User: The target is a fucosyltransferase from Schistosomatidae.

Target sequence: MKHHGPETRYPLPSRNFATGKSKKVAWFVSNCIPKSPRMQYAKELSRYIPLDIYGQCGTLSCPKYNPTFTSSDSCLKMIRENYKFYLSFENSLCSEYITEKLYKNSLKNDLLPIVMGASIEEYERVAPPYSFIHVDQFESPGKLADYLKYLDKNDTAYNEYFAWHGHGIIHDYDAQPQCAMCLLGHTSHSFGPYWVPRVARWWNDGCNGRKLRWNP

Starting binder: MTEREIKIMTESERYKKMKKRFKKFVKNEVKELERKFGKLSKKEIKEITKNFEKLFFFLFSENFGKFEPLN

Folding the sequences together gives this model.
């Protein structure tokens, strides 16, 4: 597949999604030591295109950002209005490991997601057609950056990634835990402090089955 | 979540694959718990497993998504 142009199933949107977006790539991230090589990838990418990293792992902050309760978030509004691209990079490179970042921070937030985690095919099964850029479509962060610069200067090509708007529904089920402490209590009368850290670790560690195309 | 949304999620290949991985994790954690604290009854194991599956359901649901075309 070329960097432009597999068959999109939808015509160009009537809206220009590039309008008013003077900044390039945004990323909210707080876990700086994940199992995936996402921090290394982002550092190399930032050599070639501006990348604004918010949170503990970056130099910028948006104090009202709450990854749990994102529906009225002023931080999501800020990146929606000002950035063209968003890094939806997962903590692990594992089959089927795709989290809320893809949906809430980018696809449903008028940003073009750049994804790392599951395979290209796995993302294609859950995302709208022609809606994301996968890091493994490119041999290096430099080559990815060349493509992003091309999209930055070509609104038609950029807007093709938004052609799916109005042609389907993203189901992203935000079933908030009723009470994490209540679930902890139900899990064990004697073993609660034992279980929660282990489940959290399992979730964040994933499996280590996949490797990036990029070999740093 | 509606009943339809729950069905779409729980029947998805993603949910099934990740639930299978989680069940293996739970089996290993029950073995480790028994090593540290002594044998558990079948009733205790069932209750622990049920609570873990409930926790998996909520954790997965916060991260689930799928595009459904209109036509």
């Amino acid at each position: 597949m070329k960097h432009h142009g597999p068959e999109t199933r939808y015509p160009l949107p009537s809206r220009n999604f590039a309008t008013g977006k003077s900044k390039k790539v945004a990323w909210f991230v707080s876990n700086c030591i994940p199992k995936s090589p996402r921090m290394q990838y982002a550092k190399e990418l930032s050599r070639y295109i501006p990348l604004d990293i918010y949170g503990q792992c970056g130099t910028l902050s948006c104090p009202k950002y709450n990854p749990t309760f994102t529906s009225s978030d002023s931080c999501l509004k800020m990146i929606r209005e000002n950035y063209k691209f968003y890094l939806s990079f997962e903590n692990s490179l594992c089959s089927e490991y795709i989290t809320e970042k893809l949906y809430k921070n980018s696809l449903k937030n008028d940003l073009l997601p750049i994804v790392m985690g599951a395979s290209i095919e796995e993302y294609e099964r859950v995302a709208p057609p022609y809606s994301f850029i996968h890091v493994d479509q490119f041999e290096s962060p430099g080559k990815l950056a060349d493509y992003l610069k091309y999209l930055d200067k070509n609104d038609t090509a950029y807007n093709e990634y938004f052609a799916w708007h109005g042609h389907g529904i993203i189901h992203d089920y935000d079933a908030q835990p009723q009470c994490a402490m209540c679930l902890l209590g139900h899990t064990s009368h004697s073993f609660g402090p034992y279980w929660v850290p282990r489940v959290a670790r399992w979730w964040n560690d994933g499996c280590n089955g996949r490797k990036l195309r990029w070999n740093p | 979540m509606t009943e339809r949304e729950i069905k779409i999620m729980t029947e998805s290949e993603r949910y099934k694959k990740m639930k299978k991985r989680f069940k293996k994790f739970v089996k290993n954690e029950v073995k480790e718990l028994e090593r540290k604290f002594g044998k558990l009854s079948k009733k205790e194991i069932k209750e622990i497993t049920k609570n873990f599956e409930k926790l998996f359901f909520f954790l997965f649901s916060e991260n689930f998504g799928k595009f459904e075309p209109l036509n």

Advisor: All structures and outcomes here are computed rather than measured, so real binding may differ.

User: The first step is L59I, in the binder's third helix, where Leu59 rests against target Trp203. Is binding lost?

Advisor: No, it's predicted to be preserved, and the starting design remains the running best. Ile59 keeps Trp203 and adds target Val199, so this greasy patch seems to accept either isomer.

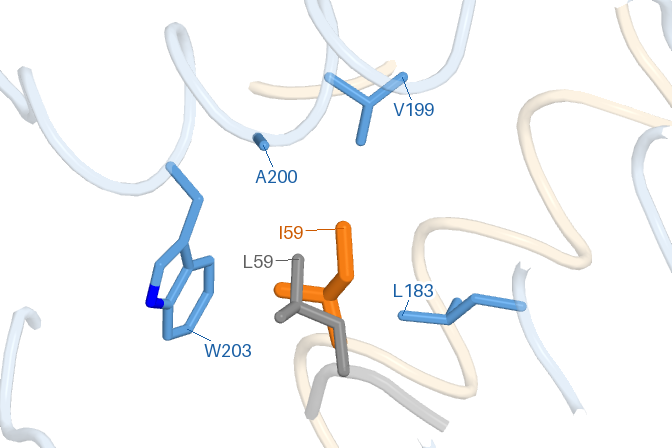
L59I is shown near target Val199 and Trp203, with the old side chain gray, the new one orange and target residues blue. Only one of the repeated predictions is pictured each time, with dashes for its possible hydrogen bonds; the description keeps to bonds found in a majority of the models.

User: E47A replaces a third-helix glutamate that has no lasting contact with the target. Does the variant show enhanced affinity over the running best?

Advisor: No, predicted affinity is comparable, and the mutation is left out. Ala47 doesn't engage the target either, which probably explains why removing the charge matters little.

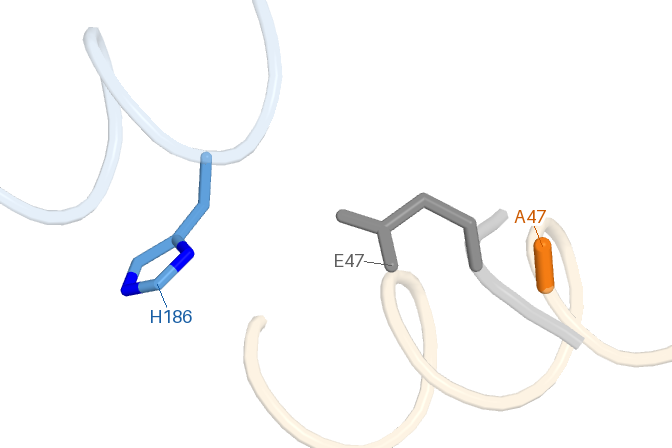
E47A is shown with target His186.

User: Binder Leu55, in the third helix, touches target Val199, while the backbone of Gly65, in the binder's strand, hydrogen-bonds to target Tyr103. Would L55A with G65V be a step backward?

Advisor: No, a predicted step forward, and both mutations enter the running best. Ala55 nestles against target Trp195, Val196 and Val199. Val65 trades the hydrogen bond for packing against target Tyr103 and Val126. A smaller residue may let the helix settle while valine fills space that glycine leaves empty, but neither can be credited separately.

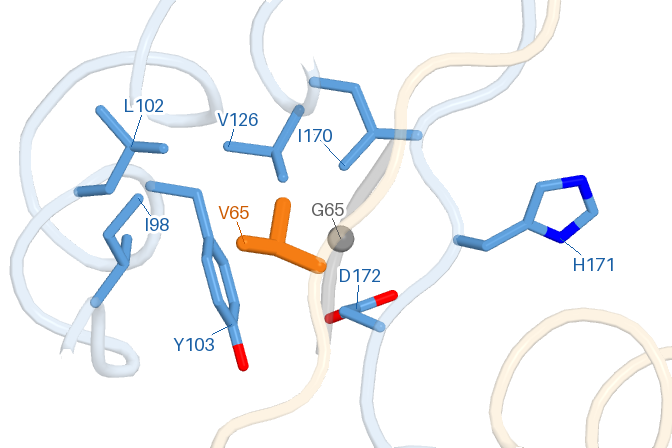
G65V is shown among target Leu102, Tyr103 and Val126.

User: Next come F25R and I48M. Phe25, in the binder's second helix, lies against target Arg198, Val199 and Trp202, and Ile48, in the third, meets target Trp195. Is binding lost?

Advisor: Yes, predicted binding declines, so the pair is dropped. Met48 still meets Trp195, but Arg25 retains only Trp202. Replacing an aromatic ring with a positive charge near target Arg198 is a plausible cause, though the methionine may contribute.

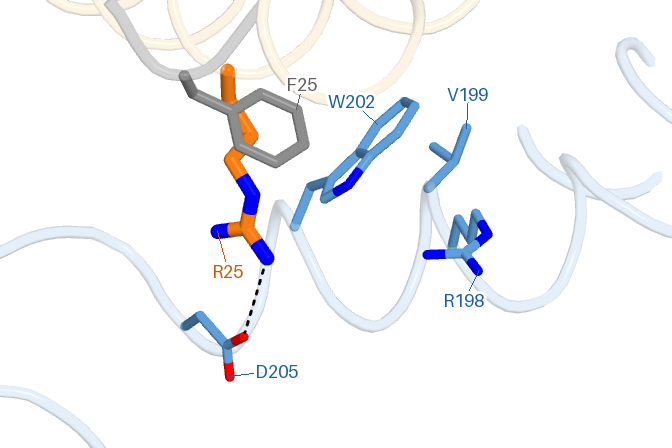
F25R is shown beside target Arg198, Val199 and Trp202.

User: In the binder's third helix, Phe58 covers target Ala180, Leu183 and Leu184, and Glu62 touches target Tyr173. Does F58L with E62M enhance affinity over the running best?

Advisor: No, computed affinity is comparable, and the running best stands. Leu58 holds only Leu184, while Met62 reaches both Tyr173 and Ala180. Packing lost at one position may be recovered at the other.

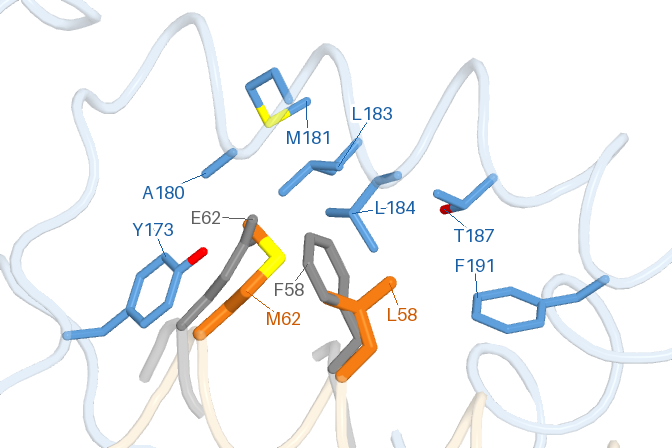
F58L and E62M are shown with target Tyr173, Ala180, Leu183 and Leu184.

User: Met18, in the binder's second helix, contacts target Glu96, Trp202 and Trp203. Would M18V set this binder back?

Advisor: No, it moves forward in the predictions, and Val18 joins the running best. Of those neighbours, valine keeps only Trp203 here, so the contacts don't explain the gain.

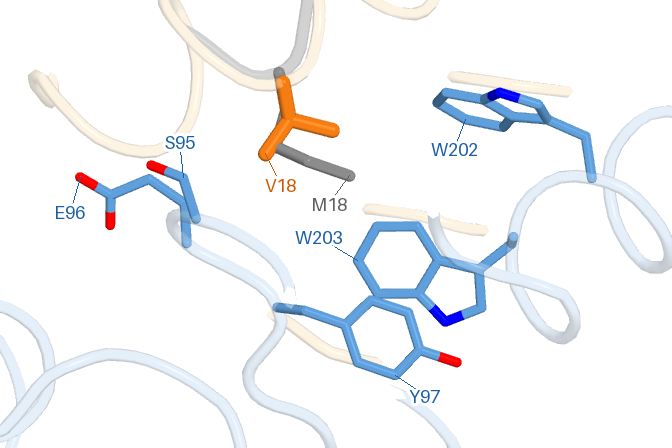
M18V is shown near target Glu96, Trp202 and Trp203.

User: On the same helix, Arg21 hydrogen-bonds to the backbone of target Ser95. Is binding lost with R21V?

Advisor: Yes, predicted binding declines sharply, so arginine stays. Val21 leans on target Trp202, but the hydrogen bond is gone, as is the contact between binder Val18 and target Trp203. A short nonpolar group apparently cannot replace a long hydrogen-bond donor here.

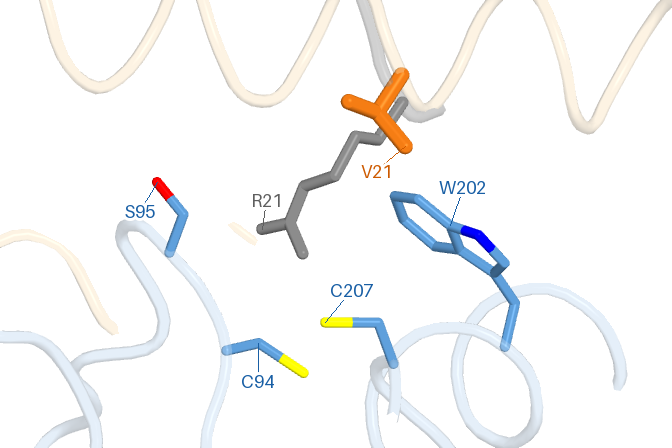
R21V is shown with target Ser95 and Trp202.

User: Binder Phe22, in the second helix, sits against target Val199 and Trp202, while Pro69, in the strand, just grazes target Tyr10, His167 and Gly168. Does the variant with F22M and P69W show enhanced affinity?

Advisor: No, modelled affinity is greatly diminished, and neither is kept. Trp69 presses against target Tyr10, Pro129 and His167, while Met22 keeps Trp202 but loses Val199. The cost could come from losing the phenyl ring, giving up proline's rigidity or accommodating a bulky tryptophan.

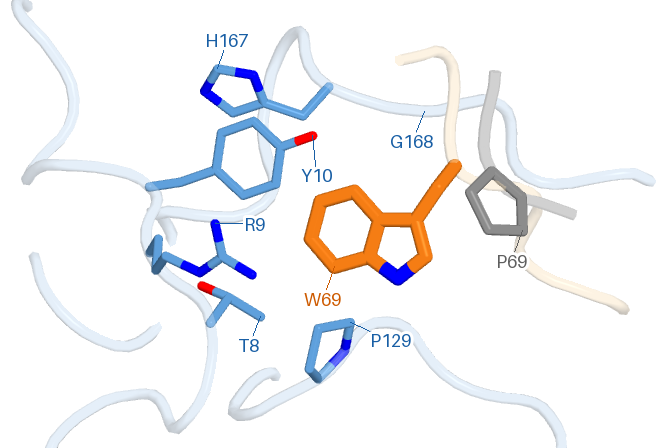
P69W is shown among target Tyr10, Pro129 and His167.

User: In the third helix, binder Leu59 now touches target Val199 and Ala200, and Glu62 only skims target Tyr173 and nearby residues. Would L59I with E62M be a step backward?

Advisor: No, it's a computed step forward, and the pair is carried into the running best. Ile59 fits among target Val196, Val199, Ala200 and Trp203, and Met62 lies against Tyr173. Fuller nonpolar packing is the likely benefit. Since L59I alone and E62M alongside F58L make little difference in earlier steps, the gain may depend on their pairing or on the mutations adopted since.

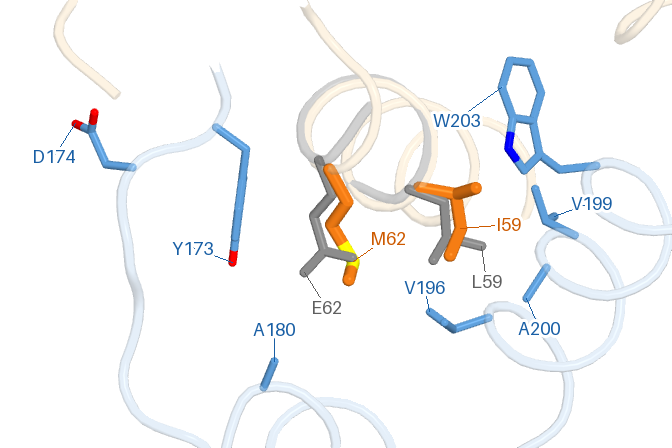
L59I and E62M are shown with target Tyr173, Val196, Val199 and Trp203.

User: Next are N51D and L70K. Binder Asn51, in the third helix, touches target Trp195. Leu70, in the binder's tail, rests on target His167 and Gly168 and pairs backbones with His167. Is binding lost?

Advisor: Yes, binding is expected to decline, and both are discarded. Asp51 only brushes target Gly192 and Trp195, while Lys70 keeps its His167 contacts but loses Gly168. Either new charge may be poorly suited to a spot where a neutral side chain packs.

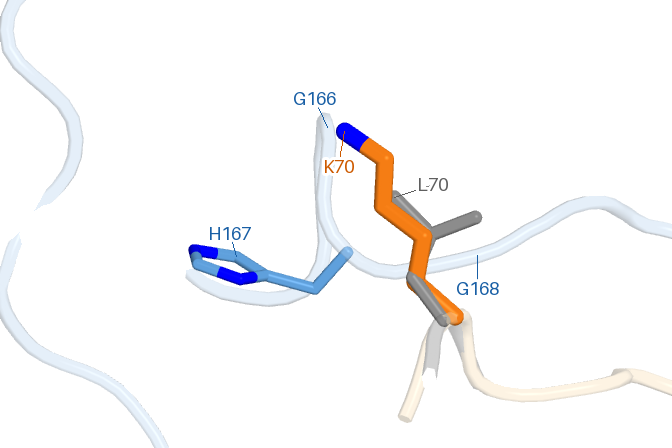
L70K is shown beside target His167 and Gly168.

User: Glu29, in the binder's second helix, forms a salt bridge with target Arg198, and binder Ile48 touches target Trp195. Does E29D with I48F enhance affinity over the running best?

Advisor: No, predicted affinity is diminished, so the running best is unchanged. Asp29 keeps the salt bridge and adds a hydrogen bond to target Tyr194, and Phe48 reaches target Phe191 as well as Trp195. These added contacts leave the decline unexplained.

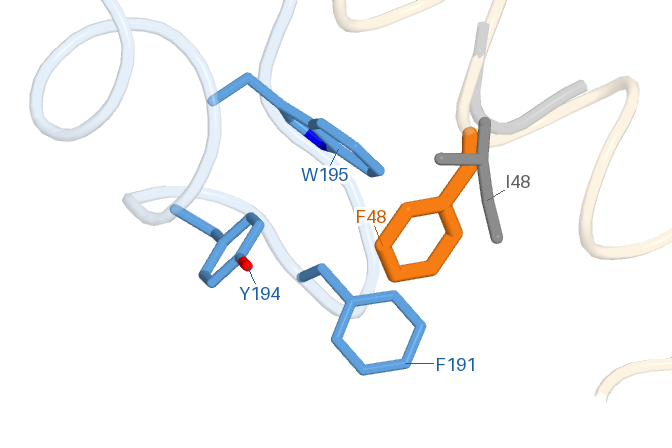
I48F is shown near target Phe191, Tyr194 and Trp195.

User: Now E29D, at that same salt bridge, comes with E68K. Glu68, in the binder's strand, pairs backbones with target Ile169 and hydrogen-bonds to target His171. Would this be a step backward?

Advisor: Yes, predicted binding worsens greatly, and the pair is rejected. The salt bridge and backbone pairing survive, but Lys68 lies against His171 without the hydrogen bond. Swapping an acceptor for a positive charge may hurt, though Asp29 appears in this weaker variant and the previous one, and could share the blame.

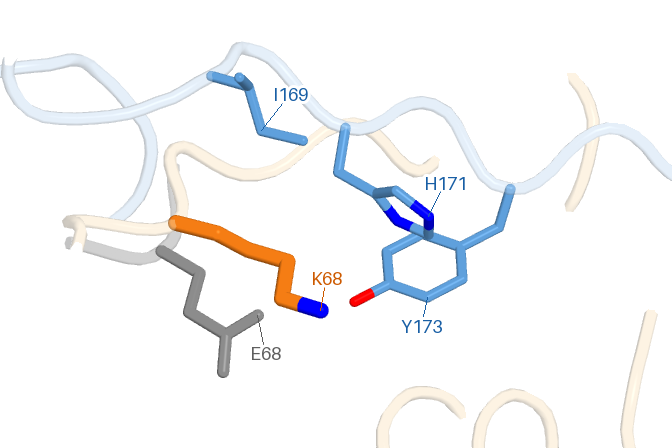
E68K is shown with target Ile169, His171 and Tyr173.

User: Binder Arg21 bonds to the backbone of target Ser95, and Phe64, in the loop before the binder's strand, touches target His171. Is binding lost with R21L and F64N?

Advisor: Yes, predicted binding falls steeply, and neither is adopted. The variant cannot be placed reliably on the target, so its contacts are unknown. Losing arginine's hydrogen bond would fit the R21V result, but F64N may also matter.

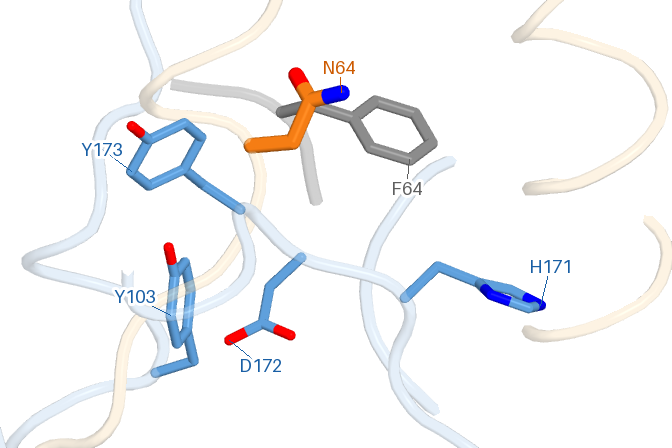
F64N is shown near target His171 and Tyr173, with the variant laid onto the earlier design's pose.

User: Phe67, in the binder's strand, pairs backbones with target Val126 and sits among target Ala127, Pro128, Pro129, Trp164, Gly168 and Ile169. Does the F67V variant show enhanced affinity?

Advisor: No, computed affinity is severely diminished, so phenylalanine stays. No trustworthy bound arrangement emerges. Valine is nonpolar too, but probably too small to fill the pocket that the ring occupies.

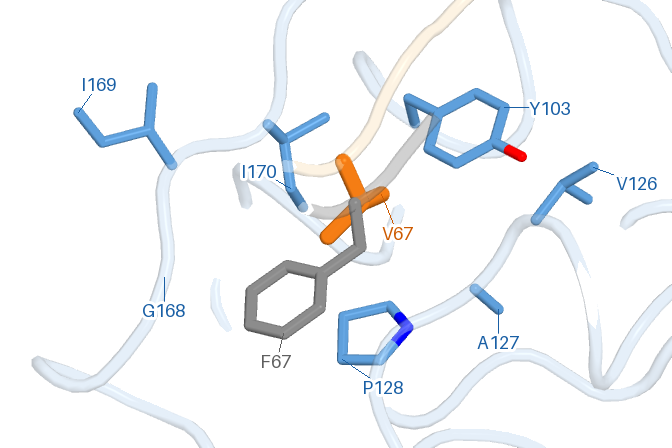
F67V is shown among target Val126, Ala127, Pro128 and Ile169.

User: Binder Ile59 is surrounded by target Val196, Val199, Ala200 and Trp203. Would I59W be a setback?

Advisor: Yes, modelled binding worsens a great deal, and isoleucine is retained. Trp59 keeps these neighbours except Val196, while binder Ala55 loses target Val199 and binder Asn63 loses target Trp203. A site that accepts leucine or isoleucine may be too tight for tryptophan, disturbing the adjacent helical turns.

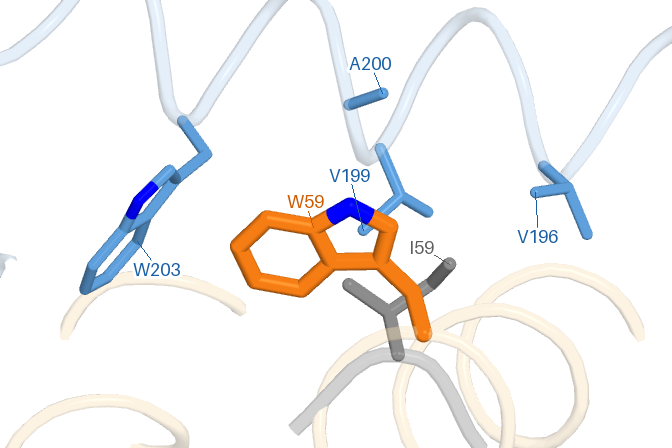
I59W is shown with target Val196, Val199, Ala200 and Trp203.

User: On that helix, binder Ala55 meets target Trp195, Val196 and Val199, while Ser61 hardly reaches target Tyr173. Is binding lost with A55I and S61A?

Advisor: Yes, predicted binding drops heavily, so both are set aside. Each new residue has the same neighbours as the old, but binder Phe58 loses target Val196 and binder Val65 loses target Leu102. Extra bulk at 55 may shift the helix, consistent with the earlier gain involving L55A, although neither step isolates that position.

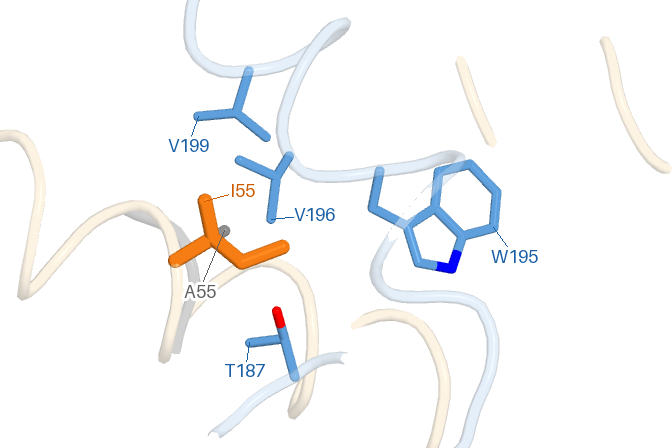
A55I is shown beside target Trp195, Val196 and Val199.

User: F67R replaces the binder's ring in the pocket lined by target Pro128, Pro129 and Trp164. Does it enhance affinity over the running best?

Advisor: No, expected affinity is greatly diminished, and the mutation is dropped. The binder's placement is too uncertain to describe contacts. Arginine has the length that valine lacks, but burying its charge in a largely nonpolar pocket is probably costly.

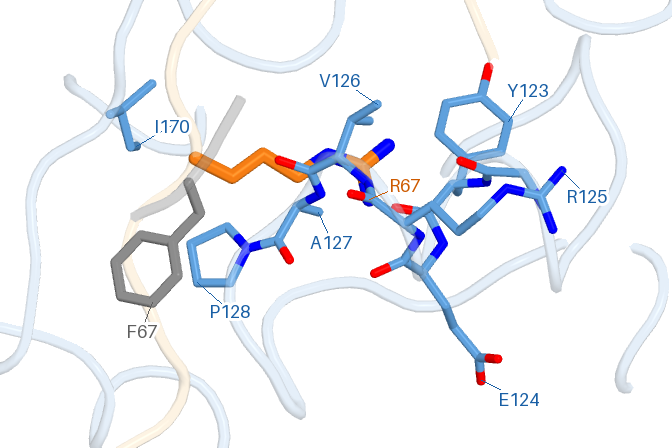
F67R is shown near target Arg125, Val126 and Pro128, with the variant laid onto the earlier design's pose.

User: Which design is best overall?

Advisor: It is the running best from the ninth step, carrying M18V, L55A, L59I, E62M and G65V. Its predicted binding is far better than the starting design's, and its interface is modelled with confidence.

Final binder: MTEREIKIMTESERYKKVKKRFKKFVKNEVKELERKFGKLSKKEIKEITKNFEKAFFFIFSMNFVKFEPLN

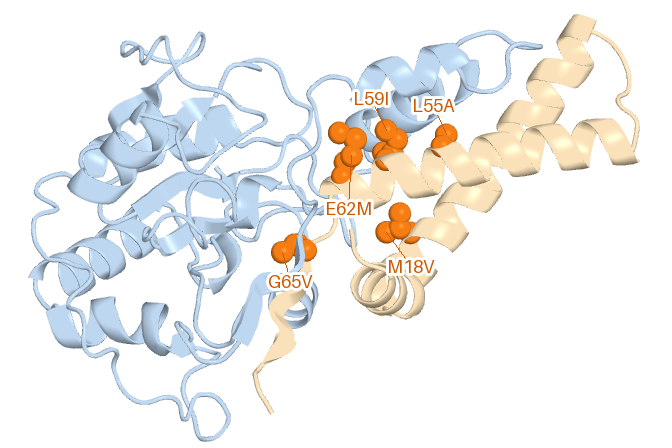
The whole final complex is shown with the target pale blue, the binder pale orange and side chains that differ from the start as orange spheres.

User: What does this target want from a binder?

Advisor: The predictions favor a strand and tail that pair backbones with target His167, Ile169 and His171, anchored by the aromatic ring of binder Phe67. They also favor a long hydrogen-bond donor, binder Arg21, reaching the backbone of target Ser95. Single mutations support both side chains, as well as compact valine at binder position 18.

Against the target's nonpolar face from Trp195 to Trp203, they favor binder Phe22 and Phe25, a small Ala55 and a medium-sized Ile59. Elsewhere, nonpolar Met62 and Val65 cover target Tyr173 and Tyr103, while the binder's acidic Glu29 and Glu68 meet target Arg198 and His171. These preferences rest mostly on paired mutations and are less certain.

The predictions disfavor shrinking or charging binder position 67, making 21 nonpolar, and crowding 59 or probably 55. New positive charges at 25, 68 and 70 also look risky. Overall, they favor side chains whose size and chemistry fit the site over those that simply touch more of it.